An antibody Fv against RlpA, swap by swap

Our target is RlpA, a probable endolytic peptidoglycan transglycosylase from Chitinophagaceae.

Here is its sequence: MRRLLITTVLFLVGLHLYGQKPANTNNKKGVASFYHDKFEGRRTATGEVFDNDKYTAACNKLQLGTYVKVTNAANGRIVYVRINDRMAANNQRLIDLASVAAEQLDFTDAGTTKVKLEIVSEKEGKMGILAQKEVFASPKNEF

And here is our starting Fv: VH: QVQLTESGPGLVAPSQSLSITCTVSGFSLTKNSLHWVRQPPGKGLEWLVVIFRSGNPFYNSALKSRLSISKDNSKSQVFLKMNSLQTDDTAMYYCARLMRAGYWGQGTTLTVSS VL: DIELTQSPATLSVTPGDSVSLSCRASQSADFDLHWYQQKSHESPRLLIKYAFFSVSGIPSRFSGSGSGTDFTLSINSVETEDFGMYFCQQSDDNHTTFGGGTKLEIK

This is the structural model for those sequences.
């Protein structure tokens, strides 16, 4: 798992067109894994400091800054994350999640799972992440 | 029940080093990051460092050259060292678990004086 | 780094007044802004997390609002035990920062 220091600056047309729904072609399926704790403190491709307790992910196929809803195909659980990092170019996985997101998808014991990614609006993504961060919800249900 | 307790030397001469310990209970350092924050008398809060679950640190860039942090998960302890103390390092030093609930220790006072 | 600017630096009020404390971030912190109260000789006490979620046991007269760069802590009908310092904290960046504080004092 490698951090890229160069941020791809693509104009995110979808972010400027709030309320328009993307076509179904924005749904991607593939294998998810999650970051090892050893990456904590390293810079992501956006220059952020990686933290396994934040709802972020690495993906080579989506623009940095994109919000996604991730569905675990094995159990139907969902999580919202923001793409802020890249993986090695030869990596065959679709997405590497921060551990907090992988825990909510309930696949950390398995190590990997099949997922569906859906690109969501900035508003939906931020609200989904906020709901996940709300920390006084029952500790047994969240972590 | 979550508790954090700082312990340190109280009074230190300029140019010496600070060593302070945070002892935690009610949560595991293998599952939680821990922060150090200081507060000079009558002033605001200054964040110093986080130690992540892995033991990797991330330091305040202004202080990075003088700080080091480590932990012993089995003893539930986090250790902060600061070198080359000066009188403006005089402050209350807190350890805190800042995510999820904002738990703080009671703090330990450091006075740097000749 | 996200810099937090609190205003006013000092707010002098009479018990029963309602007040608003401002925290402005130098860049968006989304909802990752928290409010603390600190009384003399005490550790900071979390009041509001994630801009507007009240912490259990905090009086209902405290509320938070805002997102992005502009955040407000409101105290409806200040009580005598509310006097002290108030700090905002952001956690959107991977290291946290604090505002300079607002002192709430009796007029």
């Amino acid at each position: 798992m490698r951090r890229l220091l160069i941020t791809t600056v693509l104009f995110l047309v979808g972010l400027h067109l709030y309320g328009q729904k993307p076509a179904n072609t924005n749904n991607k399926k593939g294998v998810a894994s999650f970051y090892h704790d050893k990456f904590e403190g390293r810079r992501t491709a956006t220059g952020e400091v990686f933290d396994n307790d934040k709802y972020t992910a690495a993906c080579n196929k989506l623009q940095l800054g994109t919000y996604v809803k991730v569905t675990n195909a094995a159990n139907g659980r969902i999580v919202y994350v923001r793409i802020n990092d890249r993986m090695a170019a030869n990596n065959q996985r679709l997405i590497d999640l921060a551990s907090v997101a992988a825990e909510q998808l309930d696949f950390t014991d398995a190590g990997t799972t099949k997922v569906k990614l859906e690109i969501v609006s900035e508003k939906e993504g931020k609200m989904g992440i906020l709901a996940q961060k709300e920390v006084f919800a029952s500790p047994k249900n969240e972590f | 029940q979550v508790q954090l307790t700082e312990s340190g030397p109280g009074l230190v001469a300029p140019s010496q080093s600070l060593s302070i310990t945070c002892t935690v209970s009610g949560f595991s350092l293998t599952k939680n990051s821990l922060h150090w924050v200081r507060q000079p008398p009558g002033k605001g809060l200054e964040w110093l460092v986080v130690i992540f679950r892995s033991g990797n640190p991330f330091y305040n860039s202004a202080l990075k050259s003088r700080l080091s942090i480590s932990k012993d998960n089995s003893k539930s302890q986090v250790f902060l060292k600061m070198n080359s103390l000066q009188t403006d390092d005089t402050a209350m030093y807190y350890c805190a678990r800042l995510m999820r609930a904002g738990y703080w220790g009671q703090g330990t006072t450091l006075t740097v004086s000749s | 780094d996200i810099e937090l600017t609190q205003s006013p630096a000092t707010l002098s009020v009479t018990p029963g007044d309602s007040v608003s404390l401002s925290c402005r971030a130098s860049q968006s912190a989304d909802f990752d802004l928290h409010w603390y109260q600190q009384k003399s000789h005490e550790s900071p006490r979390l009041l509001i997390k994630y801009a507007f979620f009240s912490v259990s046991g905090i009086p209902s007269r405290f509320s938070g609002s805002g997102s992005g760069t502009d955040f407000t802590l409101s105290i409806n009908s200040v009580e005598t035990e509310d006097f002290g310092m108030y700090f905002c904290q952001q956690s959107d960046d991977n290291h946290t920062t604090f505002g300079g504080g607002t002192k709430l004092e009796i007029k």

The site has two main stretches. One runs from Asp37 to Lys54 and mixes acidic and basic side chains. The other, largely helical, runs from Lys126 to Glu142. At the start, VH CDR-H2 and VL CDR-L3 meet the first stretch, while CDR-L1 and CDR-L2 cover the second.

Numbering is sequential along each chain. Antibody residues carry a VH or VL label, and unlabelled residues are the target's. Every structure and every binding verdict here comes from computation, with no experiment behind it.

1. Looking at VH asparagine 32 to tyrosine, the predicted binding verdict is neutral. The asparagine has no lasting contact, while the longer tyrosine hydrogen-bonds to the backbone of Glu142. That bond and a few new contacts elsewhere bring no evident benefit, so we stay with the starting design.

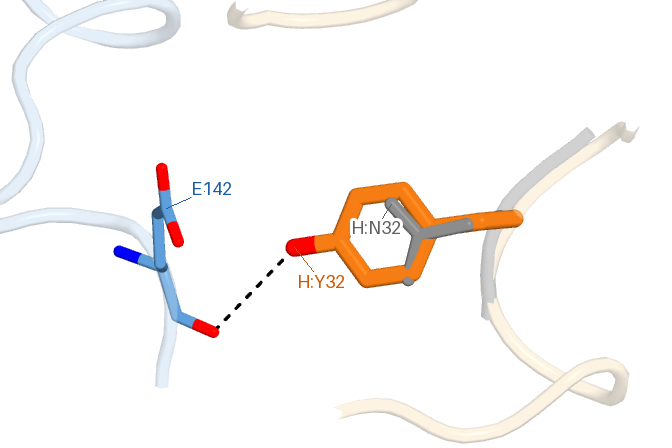
VH asparagine 32 to tyrosine beside Glu142, with the old side chain gray, the new one orange and target residues blue. Dashes in these pictures mark polar contacts in a single prediction; only those that persist from model to model count as bonds in the text.

2. The VL histidine 95 to proline mutant is a keeper, predicted to bind better. Neither residue holds a contact with the target. Nearby, VL Asp93 gains a hydrogen bond to the Val49 backbone and VL Ser91 loses one to Lys54, while VH Arg53 picks up Glu103. Proline restricts the backbone, so it may help by shaping CDR-L3.

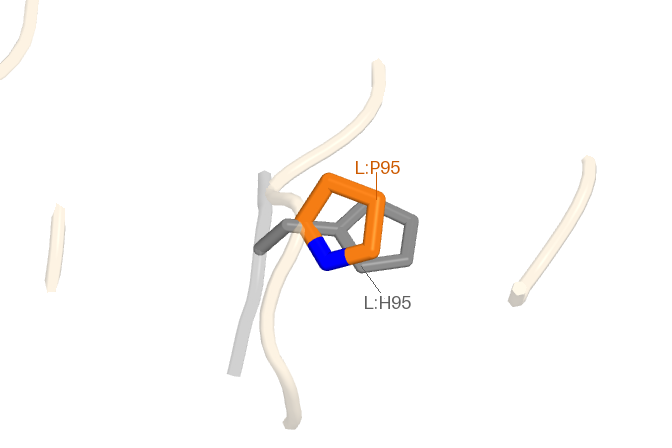
VL histidine 95 to proline, with no target residue near enough to draw.

3. Relative to the best design so far, VH arginine 53 to lysine strengthens the predicted association. Arginine forms salt bridges with Asp53 and Glu103 and bonds to the Asn52 backbone. Lysine keeps Asp53, bridges to Asp37, and hydrogen-bonds to Ser99 and, through its backbone, Glu40. Its compact charged tip may fit this acidic cluster better. We carry it forward.

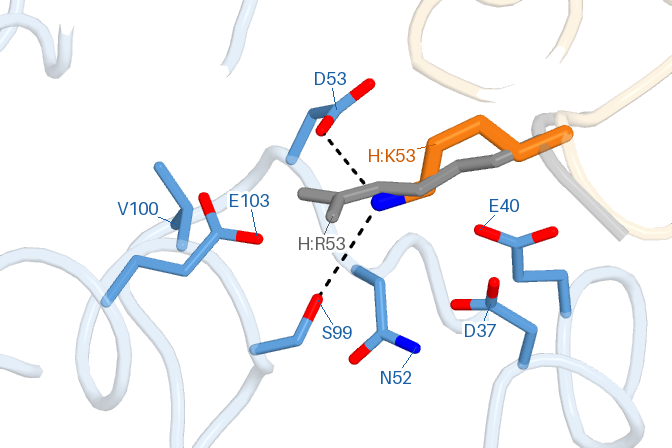
VH arginine 53 to lysine among Asp37, Glu40, Asn52, Asp53, Ser99 and Glu103.

4. For VH serine 54 to asparagine with VL aspartate 93 to glutamate, the modelled interface is likely far worse than that of the best design so far. The serine makes two hydrogen bonds to Glu40, and asparagine loses both, though it holds on to Asp37. The VL glutamate gives up Glu48 and the Val49 backbone, and only grazes Lys54. This mutant alone cannot tell us which swap is responsible.

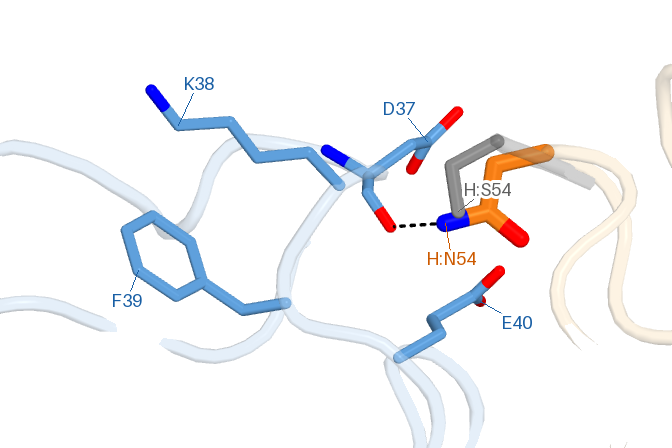
VH serine 54 to asparagine beside Asp37, Lys38, Phe39 and Glu40.

5. In the modelled complex, VH methionine 99 to serine with VH alanine 101 to lysine binds about as favorably as the best design so far. The methionine only brushes Asp51 and Lys54, and the alanine and both replacements make no sustained contact. There seems little to lose here, and we keep neither swap.

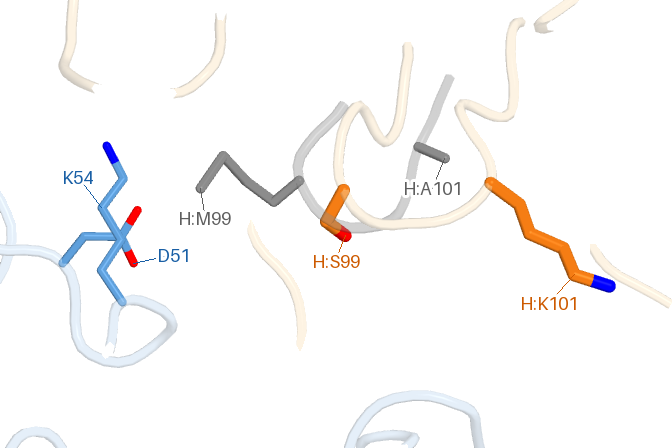
VH methionine 99 to serine and VH alanine 101 to lysine, with Asp51 and Lys54.

6. Taking VH alanine 101 to lysine alone, the predicted verdict is neutral. Again neither side chain engages the target, and again VL Ser91 regains its backbone bond to Lys54. A charge without a steady partner apparently adds little, and the alanine stays.

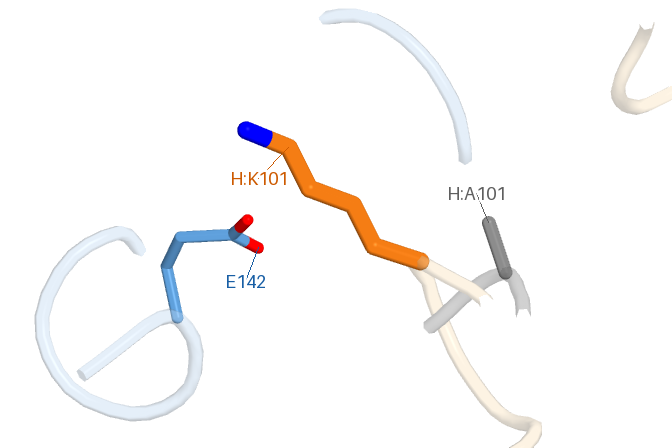
VH alanine 101 to lysine, shown with Glu142.

7. The VH serine 54 to asparagine mutant is one to drop, predicted to bind far worse. Asp37 remains in contact, but both hydrogen bonds to Glu40 disappear. So this swap suffices for a loss like that in mutant 4. Serine's small hydroxyl probably fits a geometry that the larger amide cannot match.

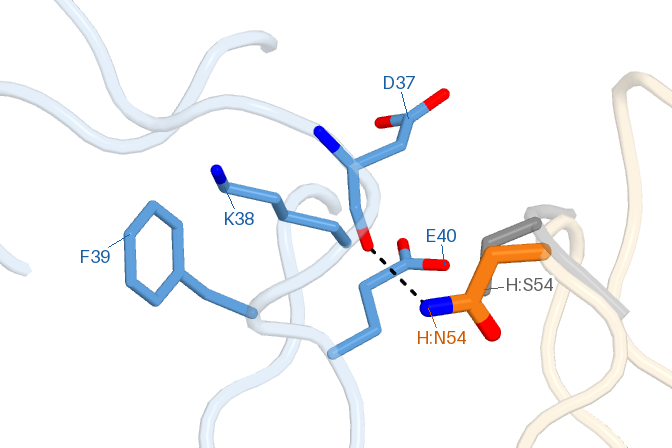
VH serine 54 to asparagine, with Asp37, Lys38 and Glu40.

8. Relative to the best design so far, VL aspartate 93 to glutamate with VL asparagine 94 to proline leaves the predicted association about the same. Glutamate reaches Arg43 and Lys54 for new salt bridges but, like aspartate, sits near the negative Glu48. Proline rests against Val49 as asparagine does. The contacts don't explain why the added bridges bring no gain, and we leave both swaps behind.

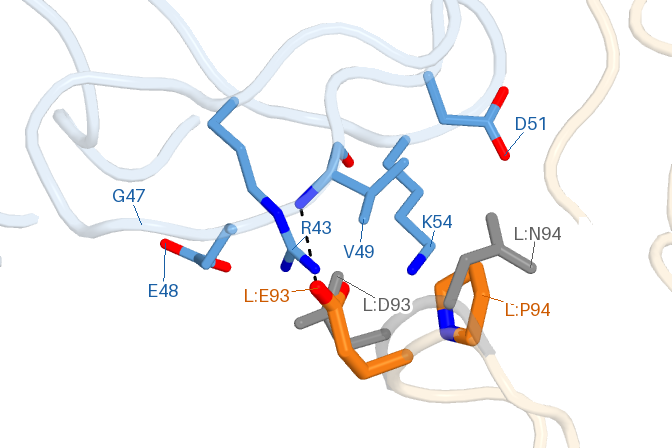
VL aspartate 93 to glutamate and VL asparagine 94 to proline, near Arg43, Glu48, Val49 and Lys54.

9. For VH phenylalanine 27 to glutamine, the modelled interface is likely on a par with the best design so far. The ring skims Glu142 and Phe143, and glutamine skims just Glu142. Such glancing contact probably contributes little either way. We retain the phenylalanine.

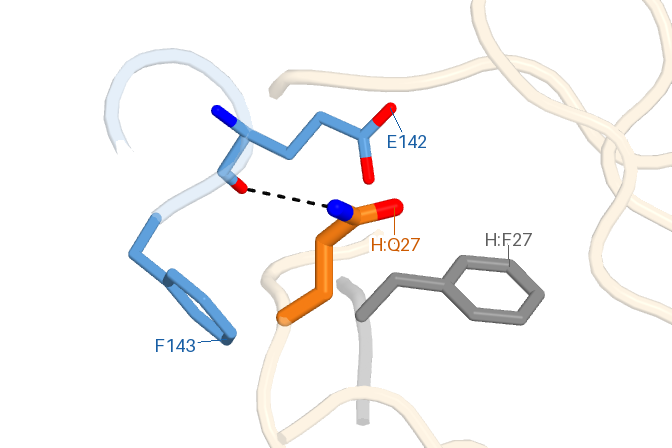
VH phenylalanine 27 to glutamine beside Glu142 and Phe143.

10. In the modelled complex, VH asparagine 56 to arginine binds less favorably than the best design so far. The asparagine hydrogen-bonds to the backbone at Lys38 and Glu40. Arginine merely leans on Lys38 and brings its positive charge near Arg42. Lost bonds and added repulsion plausibly explain the drop.

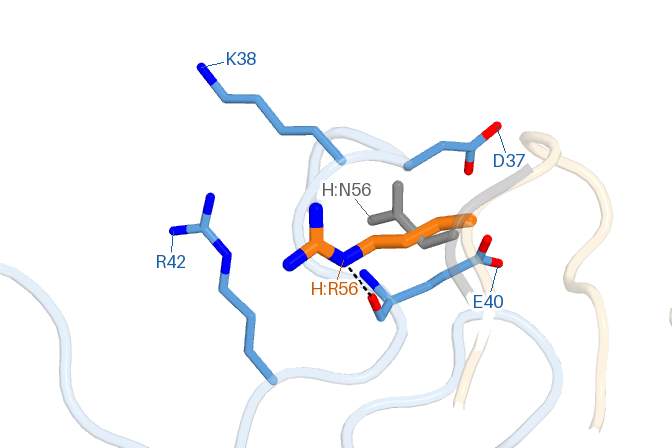
VH asparagine 56 to arginine, with Lys38, Glu40 and Arg42.

11. Looking at VH phenylalanine 52 to serine, the predicted verdict is strongly unfavorable. The ring lies across Glu40, Gly41 and Asp51, whereas serine offers one hydrogen bond to Glu40. VH Ser54 and VH Asn56 each lose a bond to Glu40, and VH Phe58 leaves Val49. The ring seems to seat the whole loop.

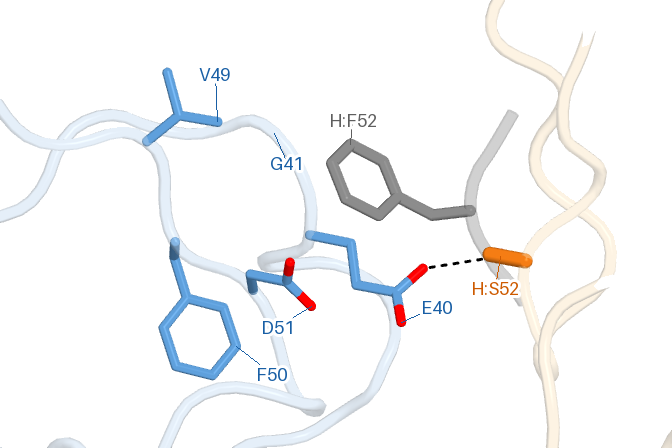
VH phenylalanine 52 to serine, facing Glu40, Gly41, Val49 and Asp51.

12. The VH serine 33 to aspartate mutant is a discard, predicted to bind worse. Serine hardly reaches Asp53, but aspartate puts a negative charge near Glu40, Asp51 and Asp53, and repulsion is the likely cost. The salt bridge from VL Lys49 to Glu134 also goes.

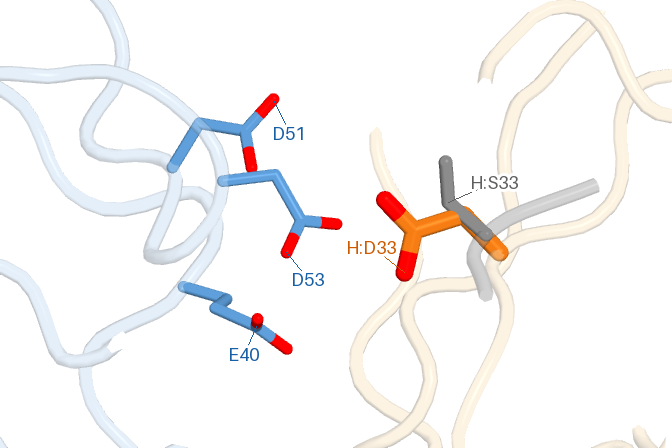
VH serine 33 to aspartate, with Glu40, Asp51 and Asp53.

13. Relative to the best design so far, VL aspartate 92 to lysine with VL aspartate 93 to glutamate strengthens the predicted association. Lysine loses a backbone bond to Lys54 and sits near the positive Arg82. Glutamate leaves Val49 and the like-charged Glu48, scarcely meeting Lys54. Meanwhile, VL Ser91 bonds to Lys54 and VL Asn94 to Asp51. Those bonds and reduced repulsion from Glu48 may help, but the contacts give no clear explanation, and neither swap is tested alone. We carry both forward.

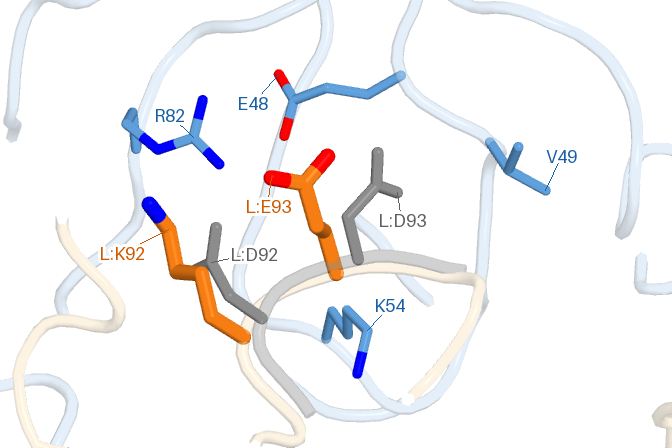
VL aspartate 92 to lysine and VL aspartate 93 to glutamate, with Glu48, Val49, Lys54 and Arg82.

14. For VL asparagine 94 to methionine, the modelled interface is likely level with the best design so far. Methionine preserves the packing against Val49 but loses the hydrogen bond to Asp51, and VH Ser54 loses two backbone-mediated bonds. That bond to Asp51 therefore looks dispensable, though we keep the asparagine.

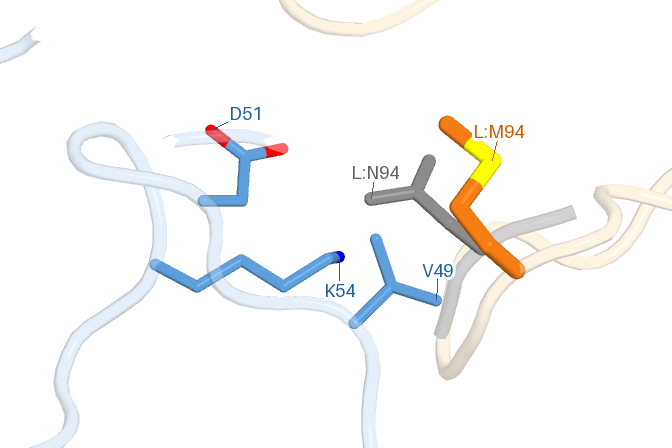
VL asparagine 94 to methionine beside Val49, Asp51 and Lys54.

15. In the modelled complex, VL serine 91 to aspartate binds about as favorably as the best design so far. Both residues bond to Lys54 through their backbone, which may be why the side chain matters little. VH Ser28 gains contacts with Glu142 and Phe143 to no clear effect. The serine stays.

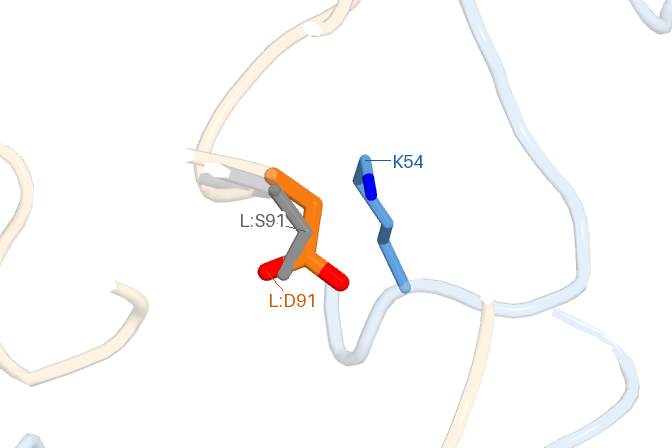
VL serine 91 to aspartate next to Lys54.

16. Looking at VH phenylalanine 58 to arginine, the predicted verdict is unfavorable. The ring packs against Arg43 and Val49. Arginine keeps Val49 and bonds to the Gly41 backbone, but sets its charge beside Arg43, and VH Ser54 loses its side-chain bond to Glu40. A neutral ring seems the better neighbor for Arg43.

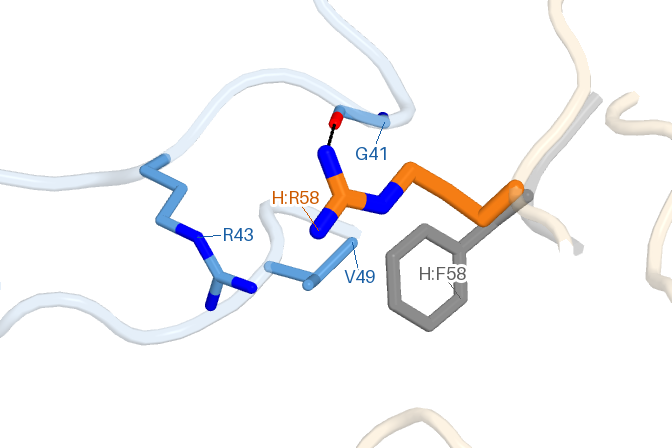
VH phenylalanine 58 to arginine, with Gly41, Arg43 and Val49.

17. The VH phenylalanine 52 to leucine mutant is one to set aside, predicted to bind far worse. Leucine touches Glu40 but misses Gly41 and Asp51, and VH Lys53 loses a salt bridge to Glu40. Together with the serine result, this suggests that the position needs a broad, flat ring, and that hydrophobicity alone is not enough.

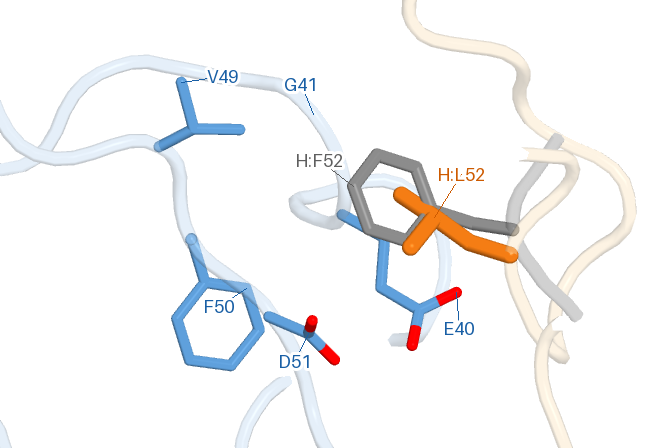
VH phenylalanine 52 to leucine, facing Glu40, Gly41 and Asp51.

The best design overall is mutant 13, which combines VH Lys53 with VL Lys92, VL Glu93 and VL Pro95. It is predicted to bind far better than the start, with a confidently modelled interface.

Here is its sequence: VH: QVQLTESGPGLVAPSQSLSITCTVSGFSLTKNSLHWVRQPPGKGLEWLVVIFKSGNPFYNSALKSRLSISKDNSKSQVFLKMNSLQTDDTAMYYCARLMRAGYWGQGTTLTVSS VL: DIELTQSPATLSVTPGDSVSLSCRASQSADFDLHWYQQKSHESPRLLIKYAFFSVSGIPSRFSGSGSGTDFTLSINSVETEDFGMYFCQQSKENPTTFGGGTKLEIK

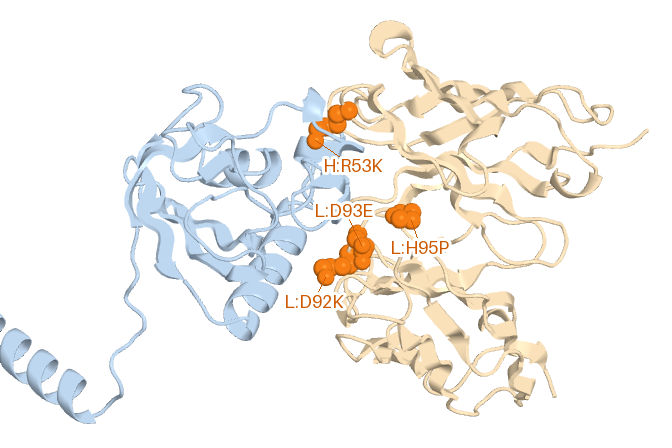
The final complex, with the target pale blue, the binder pale orange and the changed side chains as orange spheres.

So what does this target want? Above all, the predictions favor a closely fitted CDR-H2. That means an aromatic VH Phe52 across Glu40, Gly41 and Asp51, a positive VH Lys53 among the acids, a small VH Ser54 bonding to Glu40, a neutral VH Asn56 for the target backbone, and VH Phe58 against Arg43 and Val49.

In CDR-L3, they favor VL Pro95 and the pair VL Lys92 and VL Glu93, while VL positions 91 and 94 appear tolerant. On the helical stretch, VL Phe31, VL Tyr50, VL Phe52 and VL Phe53 surround Leu130, and VL Asp30 and VL Asp32 pair with Lys126 and Lys133, though no swap tests these.

The predictions argue against replacing the ring at VH 52 with serine or leucine, putting asparagine at VH 54, adding negative charge at VH 33, or placing arginine at VH 56 or 58, next to the target's own arginines.